Binder replacements against the TY-Chap central domain-containing protein from Solirubrobacterales

Target sequence, possibly one domain of the protein: MDIETSIEQVAGILVREGLAFETADDGRGYRMIFDSAAVFIGFSPWKDGTVITLSSPILQGIDEDSPGAAAALNMINGLNTNSFFTKFTFVDGALIVEYDLLADRLQADELMNALSVVATSAEVLDDELVDRIGGKPYVTLLEERESSGEDD

Starting minibinder, the initial reference: SSKNAGKTSFEISREVFMEAAKKIFNRLLKEYEDSGDDSDEAFDKMIASFFNQAEQALPEQWAEVERELKQ

Folding the sequences together gives this model.
């Protein structure tokens, strides 16, 4: 299944499930907001198919030179060693949880389960990790930017 | 939309899973606190155990907790 078909398939599932989402400016991704967490849905080519990636920045705005960034990098190894379906990355000052799906034969329940894992994991842990890692939850930073008018 | 004042099936199911995930986390946090080991390695292991247990319990706990809420 190509990327264009996969983009339409995911939107169709989200609409059928009655879920609100925002479409990226290039039409090639979605953003969903759940309380303190955001989930981004992206699409990447993989062989002659598509990988669908759900990702949530658990924490953002972490100083990459800080002790908190070193703590995040150390934590990620243990997380990835013990996770079956999720992976964790530290990129551009963000601690991110990701969940990959194949577009071919994707079931609506698979997408809904991935959304639940990513969104809930971010929500349960974002405030629990701030003291050790630094940064802020994604929705907190979004609210601050909207309040200040600094939205780029 | 605010016009859908009721929650979707997904929203209800996710709230149920949120409660299950919090129970897993609180149990693991208590075990970590009771261990007396306050090292960074022990904390990171507790966090990794949370994700491991939450991932494995997701489908079963989701269905079980949802049935209990419909009683």
């Amino acid at each position: 299944m190509d990327i264009e078909t996969s983009i339409e398939q995911v939107a169709g599932i989200l609409v059928r499930e009655g879920l609100a989402f925002e479409t990226a400016d290039d039409g090639r991704g979605y953003r969903m907001i759940f309380d303190s967490a955001a989930v981004f849905i992206g699409f990447s080519p993989w062989k002659d198919g598509t990988v669908i990636t759900l990702s949530s920045p658990i924490l953002q705005g972490i100083d990459e030179d800080s002790p908190g960034a070193a703590a995040a990098l150390n934590m990620i190894n243990g997380l990835n060693t013990n996770s079956f379906f999720t992976k964790f990355t530290f990129v551009d000052g963000a601690l991110i949880v990701e969940y990959d799906l194949l577009a071919d034969r994707l079931q609506a329940d698979e997408l809904m389960n991935a959304l639940s894992v990513v969104a809930t994991s971010a929500e349960v842990l974002d405030d629990e990790l701030v003291d050790r890692i630094g940064g802020k939850p994604y929705v907190t930073l979004l609210e601050e930017r909207e309040s200040s008018g600094e939205d780029d | 939309s605010s016009k859908n004042a009721g929650k979707t099936s997904f929203e209800i199911s996710r709230e149920v899973f949120m409660e299950a995930a919090k129970k897993i986390f609180n149990r693991l946090l208590k075990e970590y606190e009771d261990s007396g080991d306050d090292s960074d390695e022990a904390f990171d292991k507790m966090i990794a155990s949370f994700f491991n247990q939450a991932e494995q319990a997701l489908p079963e706990q989701w269905a079980e907790v949802e049935r209990e809420l419909k009683q």

All structures and binding effects described here are inferred by computation, not measured.

1. Problem: Binder F51, in helix 2, rests against target L79, F88, S121 and L125. What does F51R do? Solution: The predicted effect is negative. The mutant cannot be placed reliably on the target, probably because this largely hydrophobic pocket offers nothing to compensate for burying a charge. The reference stays.

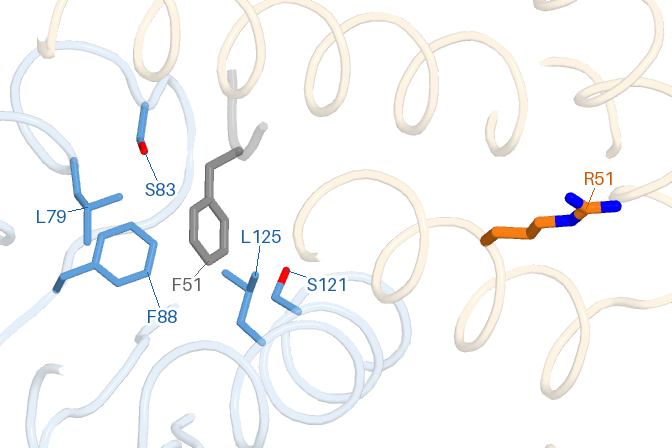
F51R overlaid on the reference pose near target L79, F88 and L125, with the old side chain gray, the new one orange and target residues blue. Dashes in these pictures mark polar contacts in a single prediction; the text counts only contacts that most of the models share.

2. Problem: Binder F10, in helix 1, contacts target L19, F34, M112 and L115, while binder N52 hydrogen-bonds to the backbone of target N82. How do F10L, F51R and N52R fare together? Solution: The mutant underperforms in silico and is dropped. It has no dependable binding pose. F51R could suffice to explain this, so the other replacements cannot be judged here.

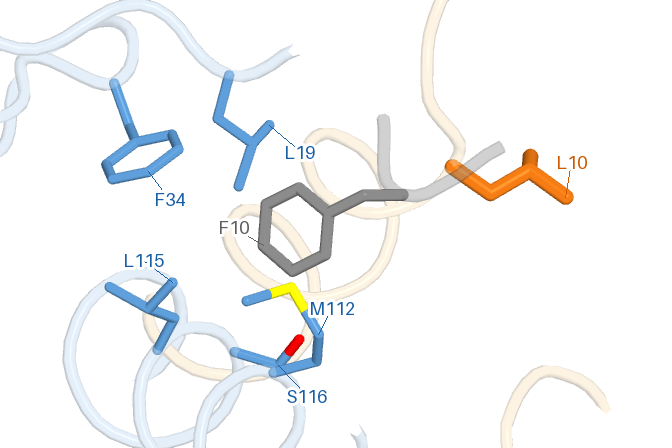
F10L overlaid on the reference pose near target L19, F34, M112 and L115.

3. Problem: Binder E55, in helix 2, touches target S83 and hydrogen-bonds to the backbone of target F84, F85 and T86, plus the T86 side chain. What follows from E55S? Solution: The calculation disfavors it, and E55 stays. The pose becomes uncertain. Serine is probably too short to replace a carboxylate that gathers the hydrogen-bond donors of this target loop.

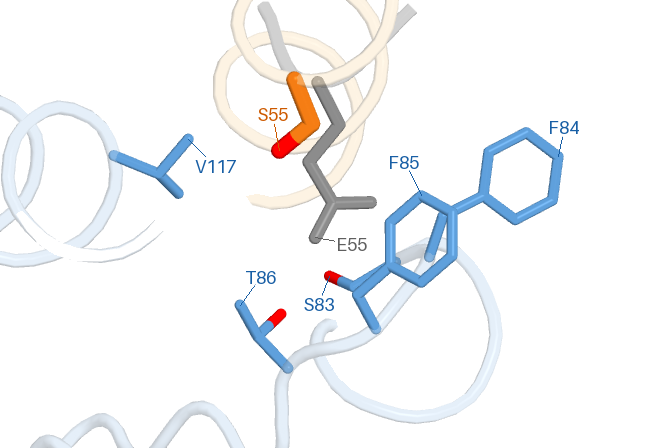
E55S beside target S83, F84, F85 and T86.

4. Problem: In binder helix 1, F10 occupies its hydrophobic patch and A21 grazes target T120 and V124. What happens with F10V and A21I? Solution: The prediction is about level, so the reference stands. The binder shifts: V10 only brushes target G18, while I21 meets target S116 and T120. Binder K22 takes over from R14 in the salt bridge to target E123. New packing may offset lost packing, but the replacements are not separated.

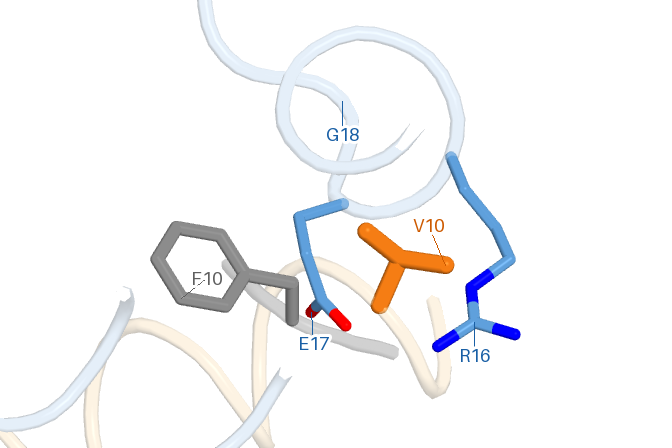
F10V near target R16, E17 and G18, with the old binder overlaid on the new pose.

5. Problem: Along binder helix 2, I47 contacts target L125 and L129, F51 fills its pocket, and L58 skims target V117. What is the effect of I47K, F51I and L58D? Solution: The predicted effect is negative, and none is kept. No convincing pose emerges. Charges facing hydrophobic surface are a plausible cause, although the smaller, branched residue at position 51 may contribute.

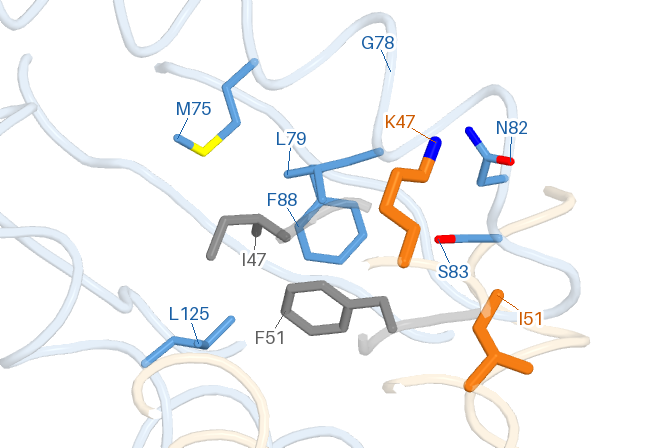
F51I and I47K overlaid on the reference pose near target M75, L79, F88 and L125.

6. Problem: Binder K22, in helix 1, scarcely reaches target V124. How does K22Y compare? Solution: The calculation finds little difference, and K22 stays. Y22 lies against target V124, and binder S9 gains a hydrogen bond to target E17. These added contacts bring no evident benefit.

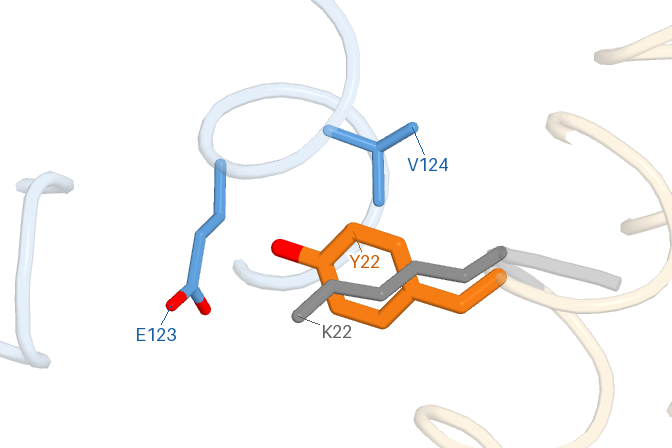
K22Y beside target E123 and V124.

7. Problem: Binder I47 sits against target L125 and L129. What does I47T do alone? Solution: It underperforms in silico and is set aside. The model cannot settle on a pose. Threonine keeps the branching but is smaller and more polar, suggesting that these leucines need a substantial hydrophobic partner.

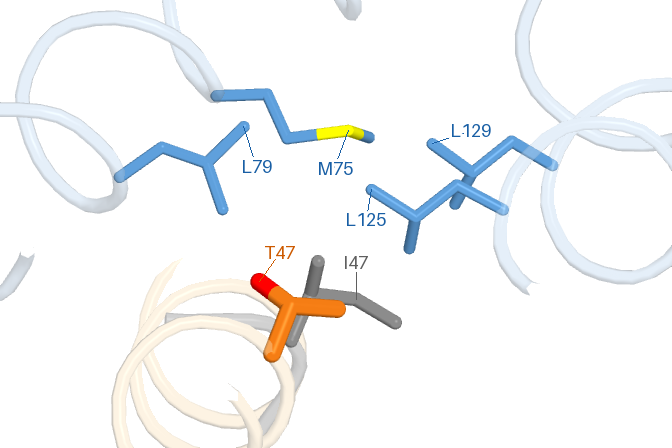
I47T among target M75, L79, L125 and L129.

8. Problem: Binder N52, in helix 2, touches target N82 and hydrogen-bonds to its backbone. What comes of N52K? Solution: The predicted effect is roughly neutral, leaving the reference unchanged. K52 still touches target N82 without the hydrogen bond, and binder W62 gains contact with target D109. That bond appears dispensable, or its loss is compensated.

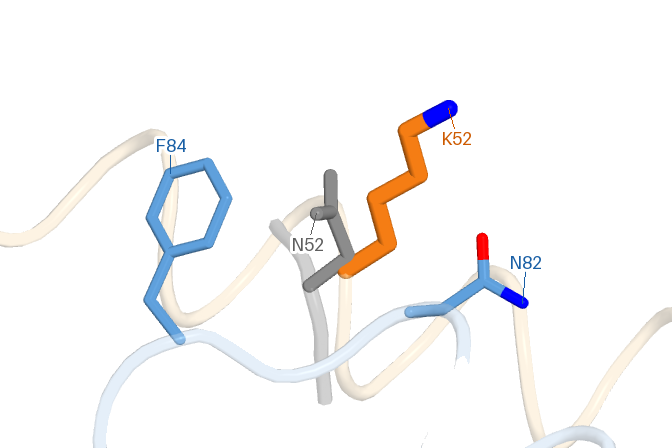
N52K beside target N82 and F84.

9. Problem: Binder F17, in helix 1, lies over target S116 and T120. How does F17H fare? Solution: It is favored by the calculation and becomes the reference. H17 keeps both contacts, adds target V117 and hydrogen-bonds to target S116, while binder M18 reaches target V124. A polar ring plausibly suits this hydroxyl-bearing surface better than a phenyl ring.

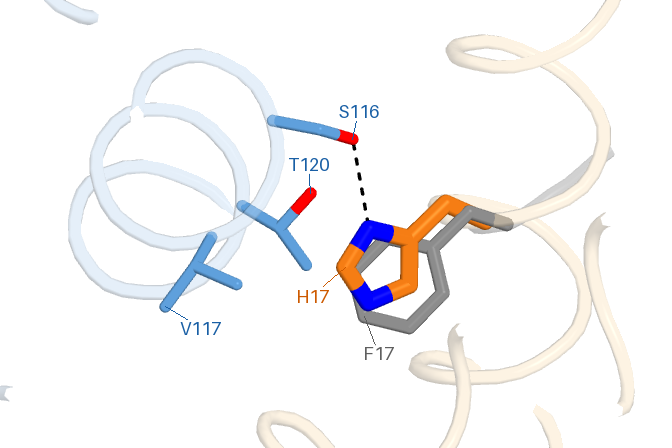
F17H beside target S116, V117 and T120.

10. Problem: Binder A54, in helix 2, makes no consistent target contact. What does A54Y do? Solution: The mutant outperforms the reference in silico by a wide margin and replaces it. Y54 covers target V117 and T120, probably filling space that alanine leaves empty. Binder H17 loses its contact with target V117 and its hydrogen bond to target S116, which now bonds to binder S13.

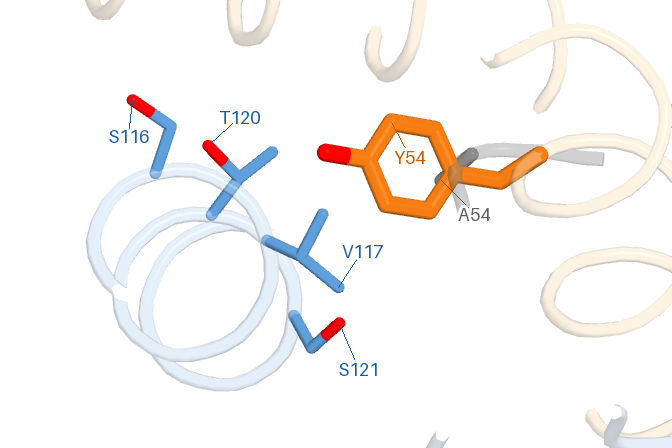
A54Y beside target S116, V117, T120 and S121.

11. Problem: Binder F10 still contacts target L19, F34, M112 and L115. What is the effect of F10L alone? Solution: The predicted effect is strongly negative, so F10 stays. L10 loses target L115 but keeps the others, and binder R14 loses its contact with target A119 and its hydrogen bond to target T120. In this setting, leucine may fill the patch less well and alter how helix 1 sits.

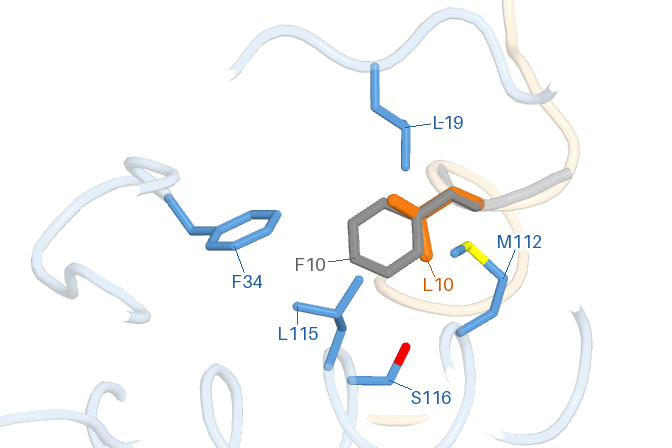
F10L among target L19, F34, M112 and L115.

12. Problem: At the same hydrophobic patch, how does the binder replacement F10T compare with the reference? Solution: It is heavily disfavored by the calculation and is dropped. T10 hydrogen-bonds to target E17 and touches target M112, but leaves target L19, F34 and L115. Binder S13 and R14 also lose hydrogen bonds. The new polar contact apparently cannot repay these losses.

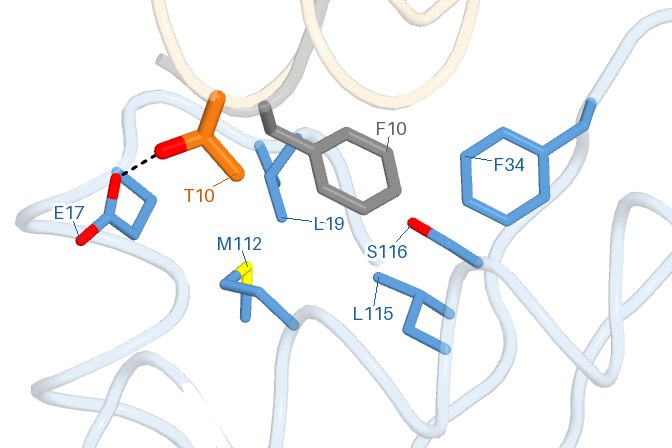
F10T near target E17, L19, F34, M112 and L115.

13. Problem: Binder L29, in helix 1, has no lasting contact with the target. What follows from L29M? Solution: The mutant underperforms in silico, and L29 stays. M29 just grazes target E128, while binder F51 trades target L79 and L125 for S83 and T86. The cost may lie in that pocket, since the local contact does not explain it.

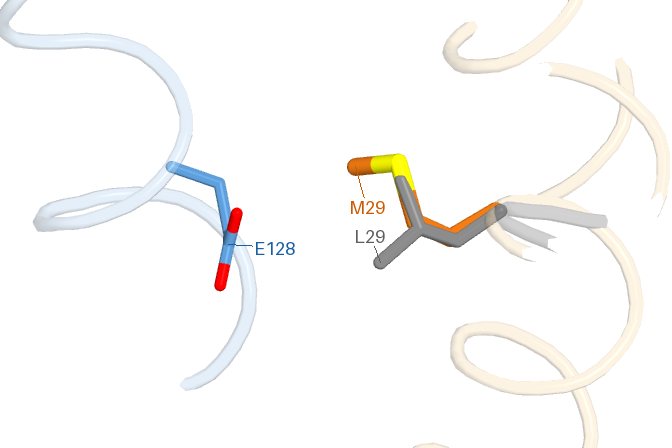
L29M beside target E128.

14. Problem: Binder F51 contacts target L79, F88, S121 and L125. What does F51L do? Solution: The predicted effect is negative, and the reference holds. L51 retains target L79 and F88 and adds S83, but loses S121 and L125. Hydrophobic character alone seems insufficient without the reach to span the pocket.

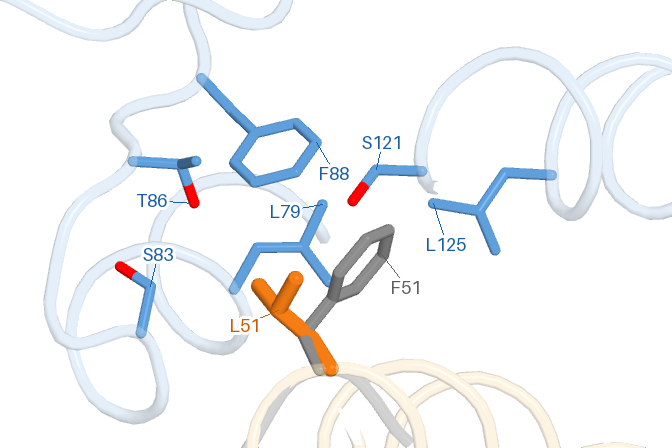
F51L among target L79, S83, F88, S121 and L125.

15. Problem: Binder S9 lightly touches target E17, and neighboring binder F10 covers the hydrophobic patch. How do S9R and F10L fare together? Solution: The calculation favors the pair, and this mutant becomes the reference. R9 forms a salt bridge with target D109, L10 contacts target L19, F34 and L115, and binder T8 gains target L19. Because F10L alone fares much worse against the same reference, S9R accounts for the difference, perhaps by tethering the start of helix 1. Its effect beside F10 is untested.

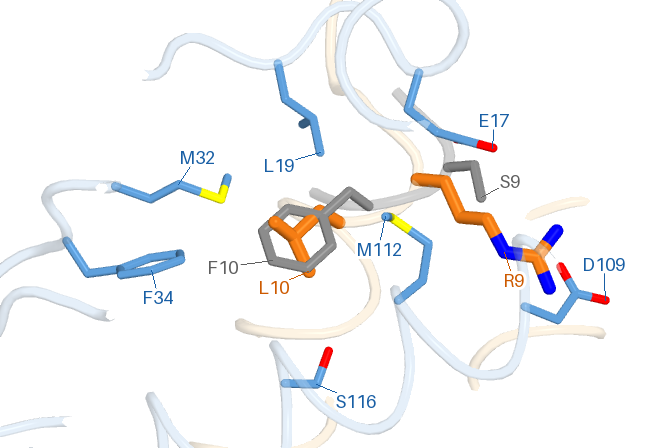
S9R and F10L near target E17, L19, F34, D109 and M112.

16. Problem: Binder R14 touches target F34 and A119 and forms a salt bridge with target E123. Binder F51 fills its pocket, and binder W62 has no stable target contact. What is the effect of R14L, F51M and W62Y? Solution: The mutant outperforms the reference in silico, and all three replacements are kept. L14 gives up the salt bridge and rests on target F34 and S116, while Y62 meets target N113. M51 retains target L79, F88, S121 and L125, plausibly because flexible methionine reaches farther than leucine. No single replacement can take the credit.

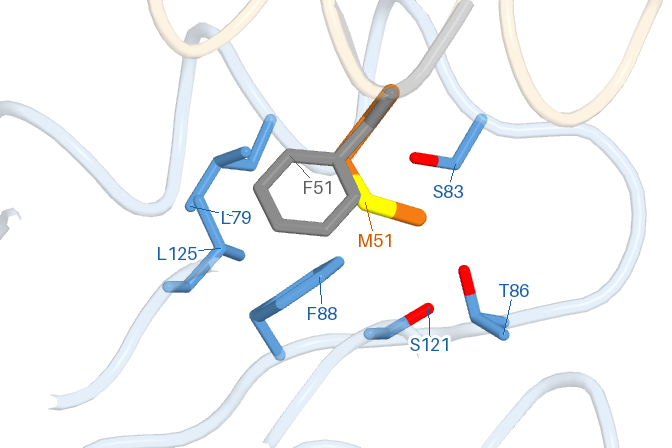
F51M among target L79, F88, S121 and L125.

The best design overall carries S9R, F10L, R14L, F17H, F51M, A54Y and W62Y, and the calculation ranks it far above the start.

Its sequence: SSKNAGKTRLEISLEVHMEAAKKIFNRLLKEYEDSGDDSDEAFDKMIASFMNQYEQALPEQYAEVERELKQ

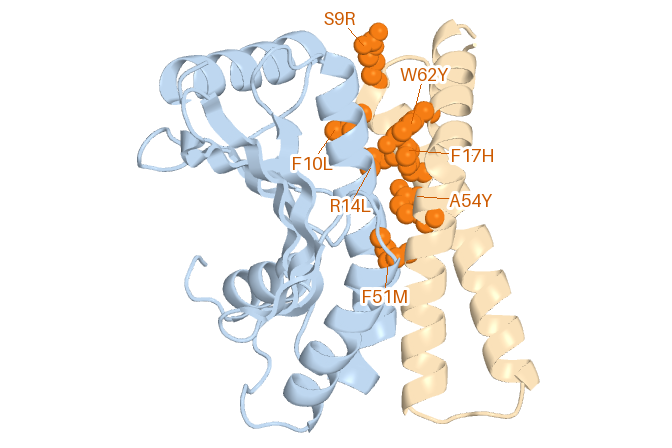
The whole final complex, with the target pale blue, the binder pale orange and side chains that differ from the start as orange spheres.

Against this target, the predictions favor a hydrophobic face on binder helix 2. This means isoleucine at 47 against target L125 and L129, phenylalanine or methionine at 51 spanning the pocket from target F88 to L125, and tyrosine at 54 over target V117 and T120. Beside that face, they favor glutamate at 55 to hydrogen-bond with the target loop from F84 to T86. Binder D40 and D44 pair with target R132 in the model, though neither is varied.

On binder helix 1, the predictions favor histidine at 17 near target S116 and T120. At 10 they favor a large hydrophobic residue against target L19 and F34: phenylalanine, or leucine when arginine at 9 reaches target D109. Leucine at 14 and tyrosine at 62 are supported only in combination with methionine at 51. The calculations argue against putting a charge in the position 51 pocket, shortening the reach there, or placing small polar residues at 10, 47 or 55.